Engineer: How does an antibody grip a site that mixes exposed glycine backbone, hydrophobic side chains and both kinds of charge? The target is a DUF2147 domain-containing protein from Roseobacteraceae, and the binder is an Fv, numbered sequentially along each chain.

Target: MIRIVATLALSLATTAVPAAAQDLLGGYFAFIGTADMHNSKGVRLTNFCGILQQDRANVHKFRIRQEYDEGDPWFTTLAARQKIAADCRIGAGSEYIRNAVLRGEERYVRVQVYGWGGVPEFVVVHEGAG

Starting binder: VH: EVQLVESGGGLVQPGGSLRLSCAASGFTFRRATMHWVRQAPGKGLEWVGAINLLIGKINYADSVKGRFTISADTSKNTAYLQMNSLRAEDTAVYYCARTTLGYFGKEFDYWGQGTLVTVSS VL: DIQMTQSPSSLSASVGDRVTITCRASQVIEVDLAWYQQKPGKAPKLLIYAANRLQSGVPSRFSGSGSGTDFTLTISSLQPEDFATYYCQQHIRPPYTFGQGTKVEIK

Predicted structure:
């Protein structure tokens, strides 16, 4: 009386991470400085993605370019910049950046821009100093 | 065109010191990150360390921390690797490389020819 | 530190063969993965960056794929000049570690 339990492993189809979500369009380096931490009315920003959007608004709309900031081709319009506030992500190993910036620490960051057909959809932020 | 030229390699006894140079041209040196990578004879590539010249940040591999010092002279477009307390396992060809300056940013698009360091009794 | 593991360590192939080399990271590196080719006595040459982007001047028979921790370099039809050693490298954060290398030899 020996029961051989053949466990039929139904291969759960691990859905491959959909490639559909992201072409890496490119990236830019940015200095997140004090000017990025306040809106145009001088009110302190308390949301990291909002600060990151403010950085691009300062570069493109208000012509406030902090030392070490780069330009970019993706965030020249308000509609495009609003995608930063809607979906910005912190890259693996860079999680400390959110709290550092929210405490008022200035940071040099590397921003990767993802989307389709040259149209940005979200960004991933990494430490830029490495 | 972009050029990186290493120099300063040679034969040294264990415990000795050498300074390597990486002379750079064809790009804006003061905004680059310069890397040192070594390759022991018949072995793979090992990252040694780097200096981000824009912001002055320096990083080292654990195998060389405390013994090696990376520096640069932007007036000479030259990066340096000061190697102290050398050991036999530091014997390698030493390359310098730069990080890409474009939108993507961290890969090593140009390398020098390498300079041989031999640490032998 | 992020360890990079290549497989196989060596392979033999004929001109015209499709060659596949894998690279696994011990931690998530997203798409921050480069591939290099090295011939004896020469410095490494960048082939692929950001996991799947072809460096300028690199033939289109080279391609890269993967994200997260598992990556592949493919040579669709091996040419005589492709016999070399290939290295992967993560470039997400320092130390910027390399795989052990894969030597591609003439069969």
């Amino acid at each position: 009386m020996i029961r051989i339990v053949a466990t039929l492993a139904l291969s759960l189809a691990t859905t491959a991470v959909p490639a559909a979500a992201q072409d890496l369009l490119g990236g830019y380096f940015a200095f997140i400085g004090t000017a990025d931490m306040h809106n145009s009315k001088g009110v302190r920003l308390t949301n990291f993605c909002g600060i990151l959007q403010q950085d691009r608004a300062n570069v493109h709309k208000f012509r406030i370019r902090q030392e070490y900031d780069e330009g970019d081709p993706w965030f020249t319009t308000l509609a495009a910049r609003q995608k930063i506030a809607a979906d910005c992500r912190i890259g693996a190993g860079s999680e400390y950046i959110r709290n550092a910036v929210l405490r008022g620490e200035e940071r040099y960051v590397r921003v990767q821009v993802y989307g389709w057909g040259g149209v940005p959809e979200f960004v991933v932020v990494h430490e830029g100093a490495g | 065109e972009v050029q990186l030229v290493e120099s300063g390699g040679g034969l040294v006894q264990p415990g000795g010191s050498l300074r390597l140079s990486c002379a750079a041209s064809g790009f804006t040196f003061r905004r680059a990150t310069m890397h040192w990578v070594r390759q022991a004879p018949g072995k793979g590539l090992e990252w040694v360390g780097a200096i981000n010249l824009l912001i002055g940040k320096i990083n080292y591999a654990d195998s060389v921390k405390g013994r090696f010092t990376i520096s640069a002279d932007t007036s000479k477009n030259t990066a340096y690797l000061q190697m102290n307390s050398l050991r036999a396992e530091d014997t390698a060809v030493y390359y310098c490389a730069r990080t890409t300056l474009g939108y993507f940013g961290k890969e090593f698009d140009y390398w020098g020819q390498g300079t041989l360091v031999t640490v032998s009794s | 530190d992020i360890q990079m593991t290549q497989s196989p360590s060596s392979l033999s192939a004929s001109v015209g063969d499709r060659v596949t080399i894998t690279c696994r990271a011990s931690q998530v590196i997203e798409v921050d993965l480069a591939w290099y080719q090295q011939k004896p006595g020469k410095a490494p040459k960048l082939l692929i960056y950001a996991a799947n982007r072809l460096q300028s001047g690199v033939p289109s028979r080279f391609s890269g794929s993967g994200s997260g921790t598992d990556f592949t370099l493919t040579i669709s039809s091996l040419q005589p000049e492709d016999f070399a050693t290939y290295y992967c490298q993560q470039h997400i954060r320092p130390p910027y570690t390399f795989g052990q290398g894969t030597k591609v030899e003439i069969k």

Analyst: All structures and binding changes here are computed, not measured. Each variant is compared with the parent, the best design so far. Residues without a heavy-chain or light-chain label are the target's.

Engineer: How do heavy-chain asparagine 52 to leucine and phenylalanine 104 to alanine, with light-chain glutamate 30 to threonine, alter the interaction?

Analyst: The predicted interaction is greatly diminished. No reliable pose emerges, but the parent's contacts suggest two costs: heavy-chain Phe104 covers target Leu24 and Gly26, and light-chain Glu30 hydrogen-bonds to Ala92 and His126.

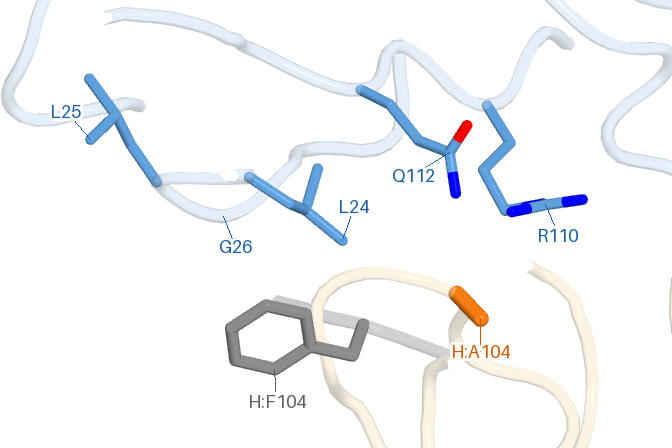
Heavy-chain phenylalanine 104 to alanine is overlaid on the parent's pose, old side chain gray and new orange, with target residues including Leu24 and Gly26 blue. Dashes in these pictures mark polar contacts in a single prediction; the description keeps to bonds found in a majority of the models.

Engineer: Should I worry about light-chain aspartate 32 to asparagine and tyrosine 96 to lysine?

Analyst: No, predicted binding improves, and this becomes the parent. The asparagine keeps a hydrogen bond to Gln112 but forfeits the Arg110 salt bridge. The lysine bonds to Gly130's backbone without tyrosine's packing. Heavy-chain Tyr103 gains contact with Gly71 and Asp72, though the contacts don't clearly explain the improvement.

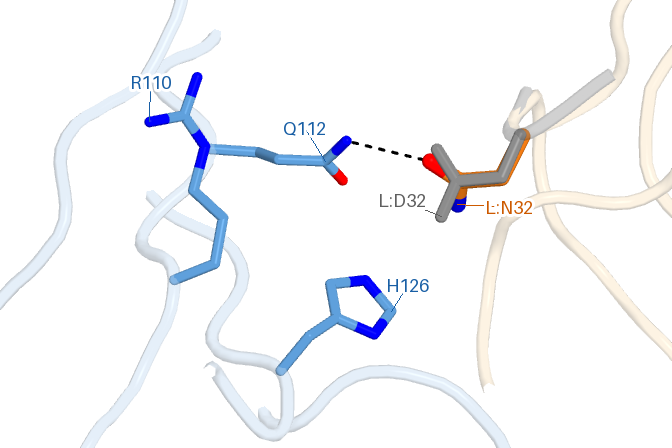
Light-chain aspartate 32 to asparagine appears with target Arg110, Gln112 and His126.

Engineer: Does heavy-chain lysine 57 to isoleucine, with light-chain glutamate 30 to aspartate and isoleucine 92 to tyrosine, reduce the hold?

Analyst: Yes, the modelled hold drops sharply. Heavy-chain position 57 still meets Ala129, and the tyrosine adds contacts around Ala92. However, the aspartate loses glutamate's hydrogen bonds to Ala92 and His126, probably because it is one carbon shorter.

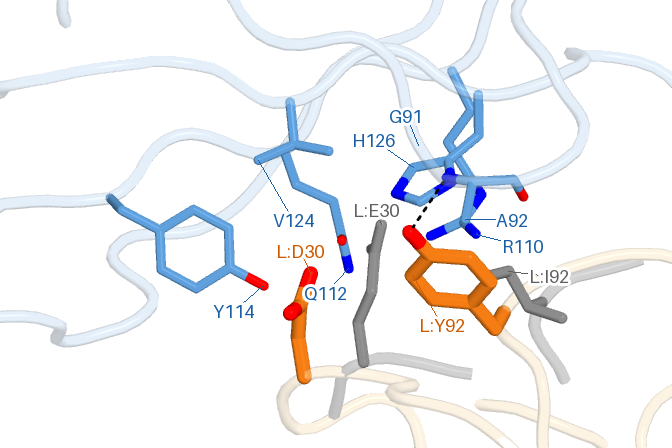
Light-chain isoleucine 92 to tyrosine and glutamate 30 to aspartate appear with target Ala92 and His126.

Engineer: What follows from heavy-chain threonine 100 to phenylalanine and leucine 101 to isoleucine, with light-chain glutamate 30 to asparagine?

Analyst: Predicted binding is far weaker, with no dependable pose. The heavy-chain mutations reshape the loop beside target Phe29, while the third replaces His126's partner again. Either could be responsible.

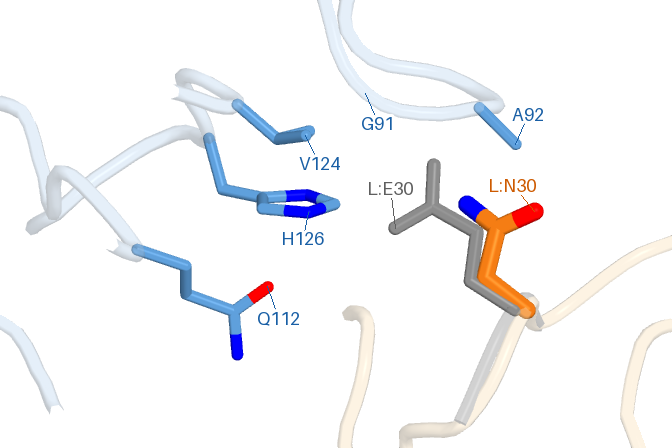
Light-chain glutamate 30 to asparagine is overlaid on the parent's pose near target Ala92 and His126.

Engineer: Might heavy-chain phenylalanine 104 to tyrosine, with light-chain arginine 53 to valine, isoleucine 92 to methionine and arginine 93 to serine, wreck binding?

Analyst: Yes, binding is predicted to worsen greatly. The parent's arginines bond to the backbones of Leu24 and Ala92, which shorter replacements may not reach. The pose is too uncertain to confirm that.

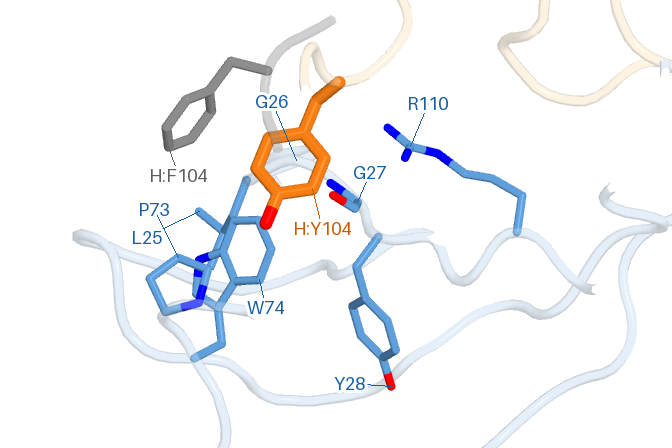
Heavy-chain phenylalanine 104 to tyrosine is overlaid on the parent's pose near target Leu25 and Gly26.

Engineer: Do heavy-chain threonine 33 to serine and asparagine 52 to phenylalanine, with light-chain arginine 53 to lysine and proline 94 to valine, loosen the hold?

Analyst: No, the computed hold becomes firmer, and all four carry forward. The phenylalanine lies against Ala129 and Gly130, which asparagine only grazes. The lysine keeps the Leu24 bond and adds an Asp23 salt bridge. The valine, having the backbone NH that proline lacks, gains a backbone bond with Gly130. The serine makes no lasting contact, and light-chain Lys96 loses its Gly130 bond.

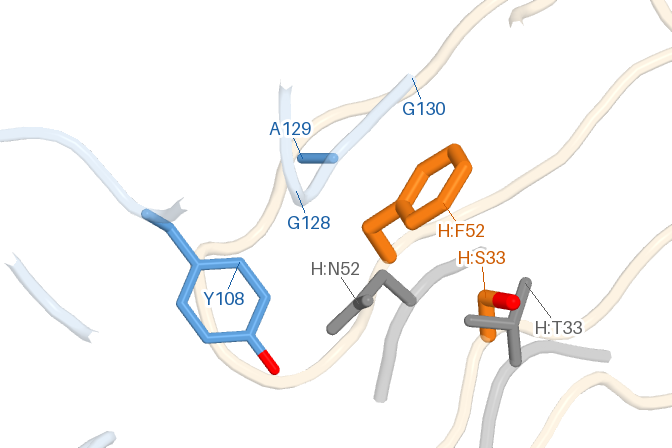
Heavy-chain asparagine 52 to phenylalanine and threonine 33 to serine appear with target Ala129 and Gly130.

Engineer: How do light-chain alanine 50 to tryptophan and lysine 96 to aspartate alter the interaction?

Analyst: The predicted interaction is about the same, so the parent stays. The tryptophan covers Leu24 and Gly26, but light-chain Lys53 loses its Leu24 contacts, perhaps an even trade. The aspartate finds no steady partner.

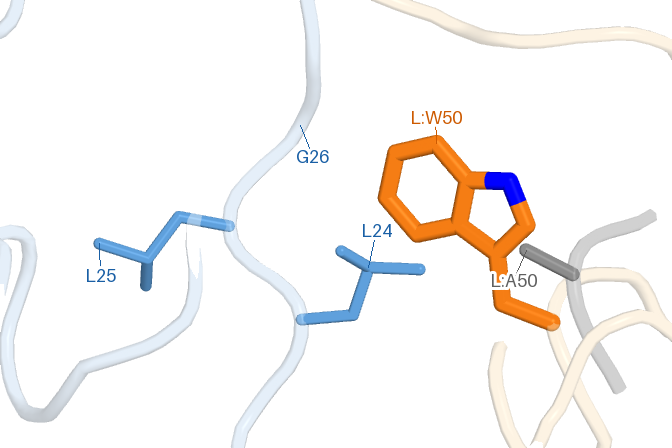
Light-chain alanine 50 to tryptophan appears with target Leu24, Leu25 and Gly26.

Engineer: Should heavy-chain lysine 106 to aspartate, with light-chain histidine 91 to asparagine and arginine 93 to tyrosine, concern me?

Analyst: No, binding is expected to improve, making this the parent. The aspartate forms a salt bridge with Arg110, which lysine would tend to repel. The tyrosine keeps the Ala92 backbone bond, adds one to Gly93 and rests against His126. The asparagine has no stable contact. The pose also shifts, so no single mutation earns the credit.

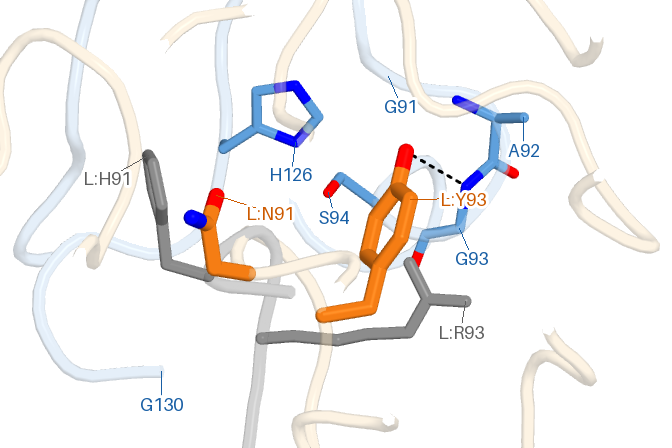
Light-chain arginine 93 to tyrosine and histidine 91 to asparagine appear with target Ala92, Gly93 and His126.

Engineer: Do heavy-chain tyrosine 103 to valine, phenylalanine 104 to glutamine and glycine 105 to tyrosine reduce the hold?

Analyst: Yes, the predicted hold is greatly reduced. The parent's two rings span target Leu24 through Phe29. The valine meets Pro73 and Trp74 instead, and the glutamine only brushes Gly27. The new tyrosine reaches Leu24 and Gly26, apparently without compensating.

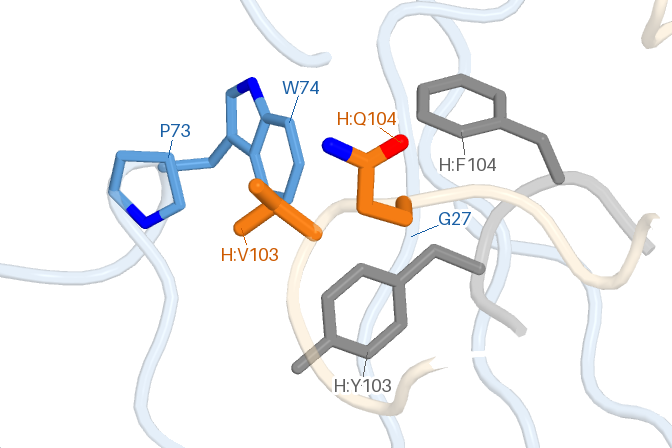
Heavy-chain tyrosine 103 to valine and phenylalanine 104 to glutamine appear with target Gly27, Pro73 and Trp74, the parent overlaid on the new pose.

Engineer: State the effect of heavy-chain arginine 31 to tyrosine and glycine 105 to tyrosine.

Analyst: The modelled interaction is much weaker. The arginine's salt bridge with Glu70 disappears. Heavy-chain Tyr105 reaches Leu24 and Gly26, but heavy-chain Tyr103 stops packing along Gly27 to Phe29, suggesting that added bulk displaces the loop.

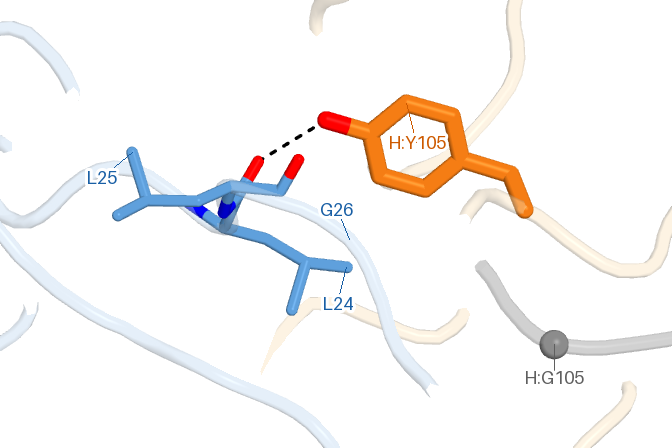
Heavy-chain glycine 105 to tyrosine appears with target Leu24 and Gly26, the parent overlaid on the new pose.

Engineer: Is heavy-chain leucine 54 to valine, with light-chain lysine 53 to valine, tyrosine 93 to threonine and valine 94 to leucine, a risk?

Analyst: Yes, predicted binding falls steeply. In a shifted pose, heavy-chain Val54 still meets Tyr68 and light-chain Leu94 still meets Gly130. The likelier costs are the lysine's Asp23 salt bridge and the tyrosine's bonds to Ala92 and Gly93, all lost.

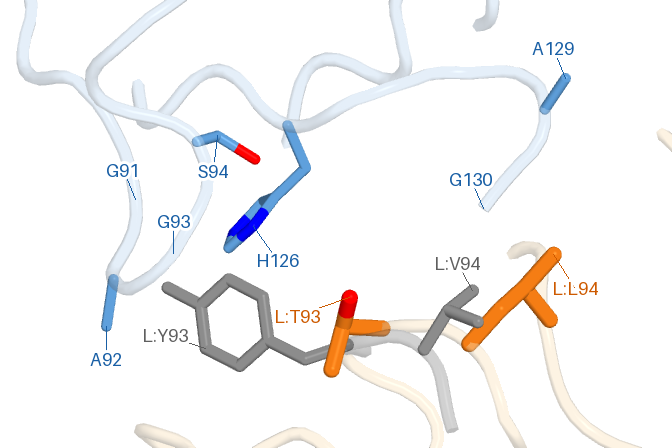
Light-chain tyrosine 93 to threonine and valine 94 to leucine appear with target Gly93, His126 and Gly130.

Engineer: Do heavy-chain leucine 54 to phenylalanine and aspartate 106 to tyrosine, with light-chain isoleucine 92 to threonine, weaken the hold?

Analyst: Yes, the computed hold is far weaker. The pose moves, the phenylalanine adds contact with Phe29, and the threonine trades Arg110 and His126 for Ala92. The tyrosine lies against Arg110 but cannot pair with its charge, a plausible cost.

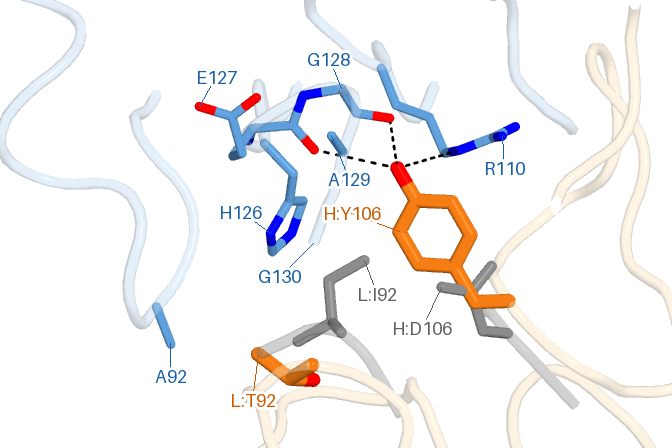
Heavy-chain aspartate 106 to tyrosine and light-chain isoleucine 92 to threonine appear with target Ala92, Arg110 and His126.

Engineer: How do heavy-chain phenylalanine 52 to glutamate and glycine 105 to leucine, with light-chain alanine 50 to serine and isoleucine 92 to threonine, change the interaction?

Analyst: It is predicted to diminish greatly. The serine still only skims Leu24, while the other three find new contacts in a shifted pose. However, heavy-chain Gly102 loses its Arg110 bond, and placing glutamate against Phe29 and Tyr108 may strip water from its charge.

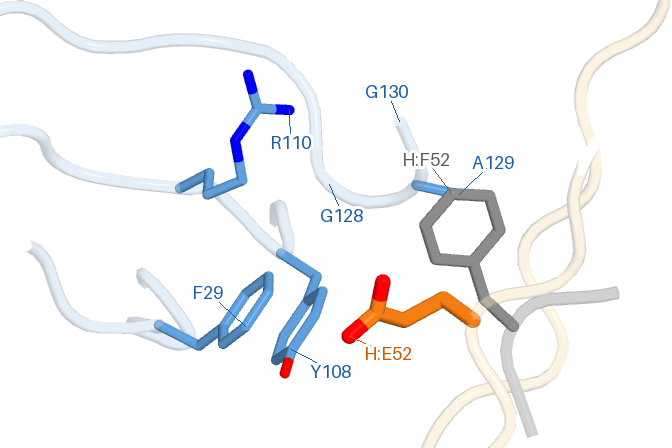
Heavy-chain phenylalanine 52 to glutamate appears with target Phe29, Tyr108 and Ala129.

Engineer: Should I worry about heavy-chain phenylalanine 52 to leucine, with light-chain lysine 53 to arginine and tyrosine 93 to arginine?

Analyst: Yes, expected binding is far worse. The pose shifts, and the leucine meets Tyr108 instead of Ala129 and Gly130. The arginines keep bonds to Leu24 and Ala92, but the Asp23 salt bridge and the tyrosine's packing vanish, so preserving charge or hydrophobicity seems insufficient.

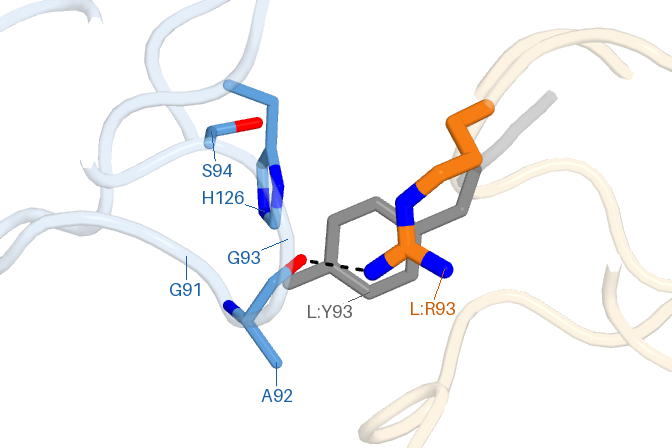
Light-chain tyrosine 93 to arginine appears with target Ala92, Gly93 and His126.

Engineer: Does heavy-chain phenylalanine 52 to tryptophan, with light-chain valine 94 to threonine, reduce the hold?

Analyst: No, the predicted hold is essentially unaffected, and the parent stays. The tryptophan offers Ala129 and Gly130 another flat aromatic face, while the threonine exchanges packing against Gly130 for a hydrogen bond.

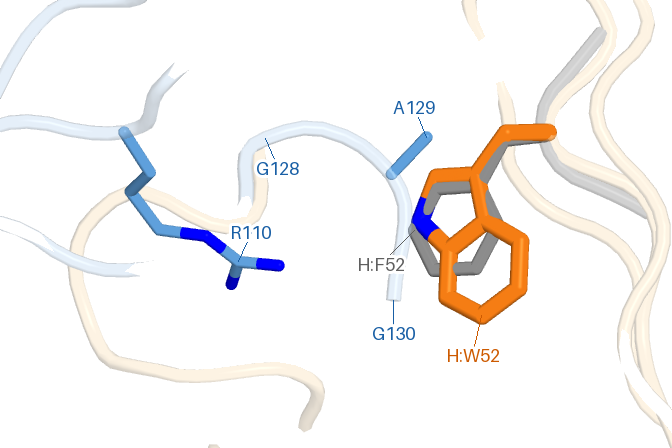
Heavy-chain phenylalanine 52 to tryptophan appears with target Ala129 and Gly130.

Engineer: What do heavy-chain phenylalanine 52 to aspartate and light-chain isoleucine 92 to valine do?

Analyst: The modelled interaction is diminished. The valine preserves contact with Arg110 and His126, so suspicion falls on the aspartate: it loses Gly130, and neighbouring heavy-chain residues let go of Ala129.

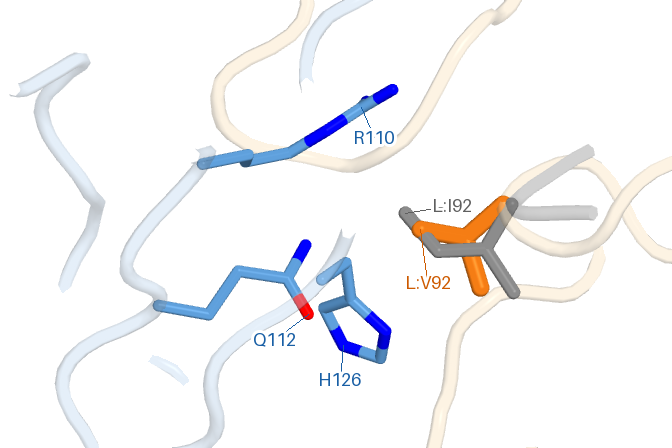
Light-chain isoleucine 92 to valine appears with target Arg110, Gln112 and His126.

Engineer: Which design is best overall?

Analyst: The current parent, predicted to bind far better than the start, with a confidently modelled interface. It carries heavy-chain Ser33, Phe52 and Asp106, and light-chain Asn32, Lys53, Asn91, Tyr93, Val94 and Lys96.

Final binder: VH: EVQLVESGGGLVQPGGSLRLSCAASGFTFRRASMHWVRQAPGKGLEWVGAIFLLIGKINYADSVKGRFTISADTSKNTAYLQMNSLRAEDTAVYYCARTTLGYFGDEFDYWGQGTLVTVSS VL: DIQMTQSPSSLSASVGDRVTITCRASQVIEVNLAWYQQKPGKAPKLLIYAANKLQSGVPSRFSGSGSGTDFTLTISSLQPEDFATYYCQQNIYVPKTFGQGTKVEIK

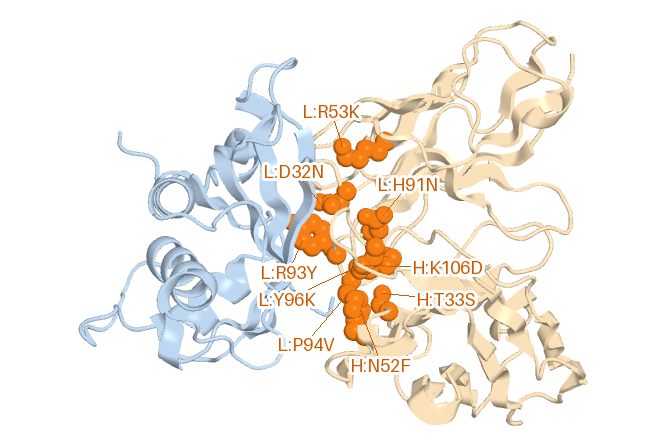
The final complex shows the target pale blue, the binder pale orange and side chains that differ from the start as orange spheres.

Engineer: What does this target want from a binder?

Analyst: The mutations come in groups, so individual preferences are inferences. The predictions favor aromatic rings over glycine-rich stretches: heavy-chain Tyr103 and Phe104 along Leu24 to Phe29, heavy-chain Phe52 or Trp52 on Ala129 and Gly130, and light-chain Tyr93 on Gly93. Light-chain Ile92 adds packing against Arg110 and His126.

They also favor matched polar partners: heavy-chain Asp106 for Arg110, heavy-chain Arg31 for Glu70, light-chain Lys53 for Asp23, light-chain Glu30 for His126 and light-chain Asn32 for Gln112. They argue against shortening light-chain Glu30, putting bulk at heavy-chain Gly105, breaking those salt bridges, or trading the rings for aliphatic or charged side chains.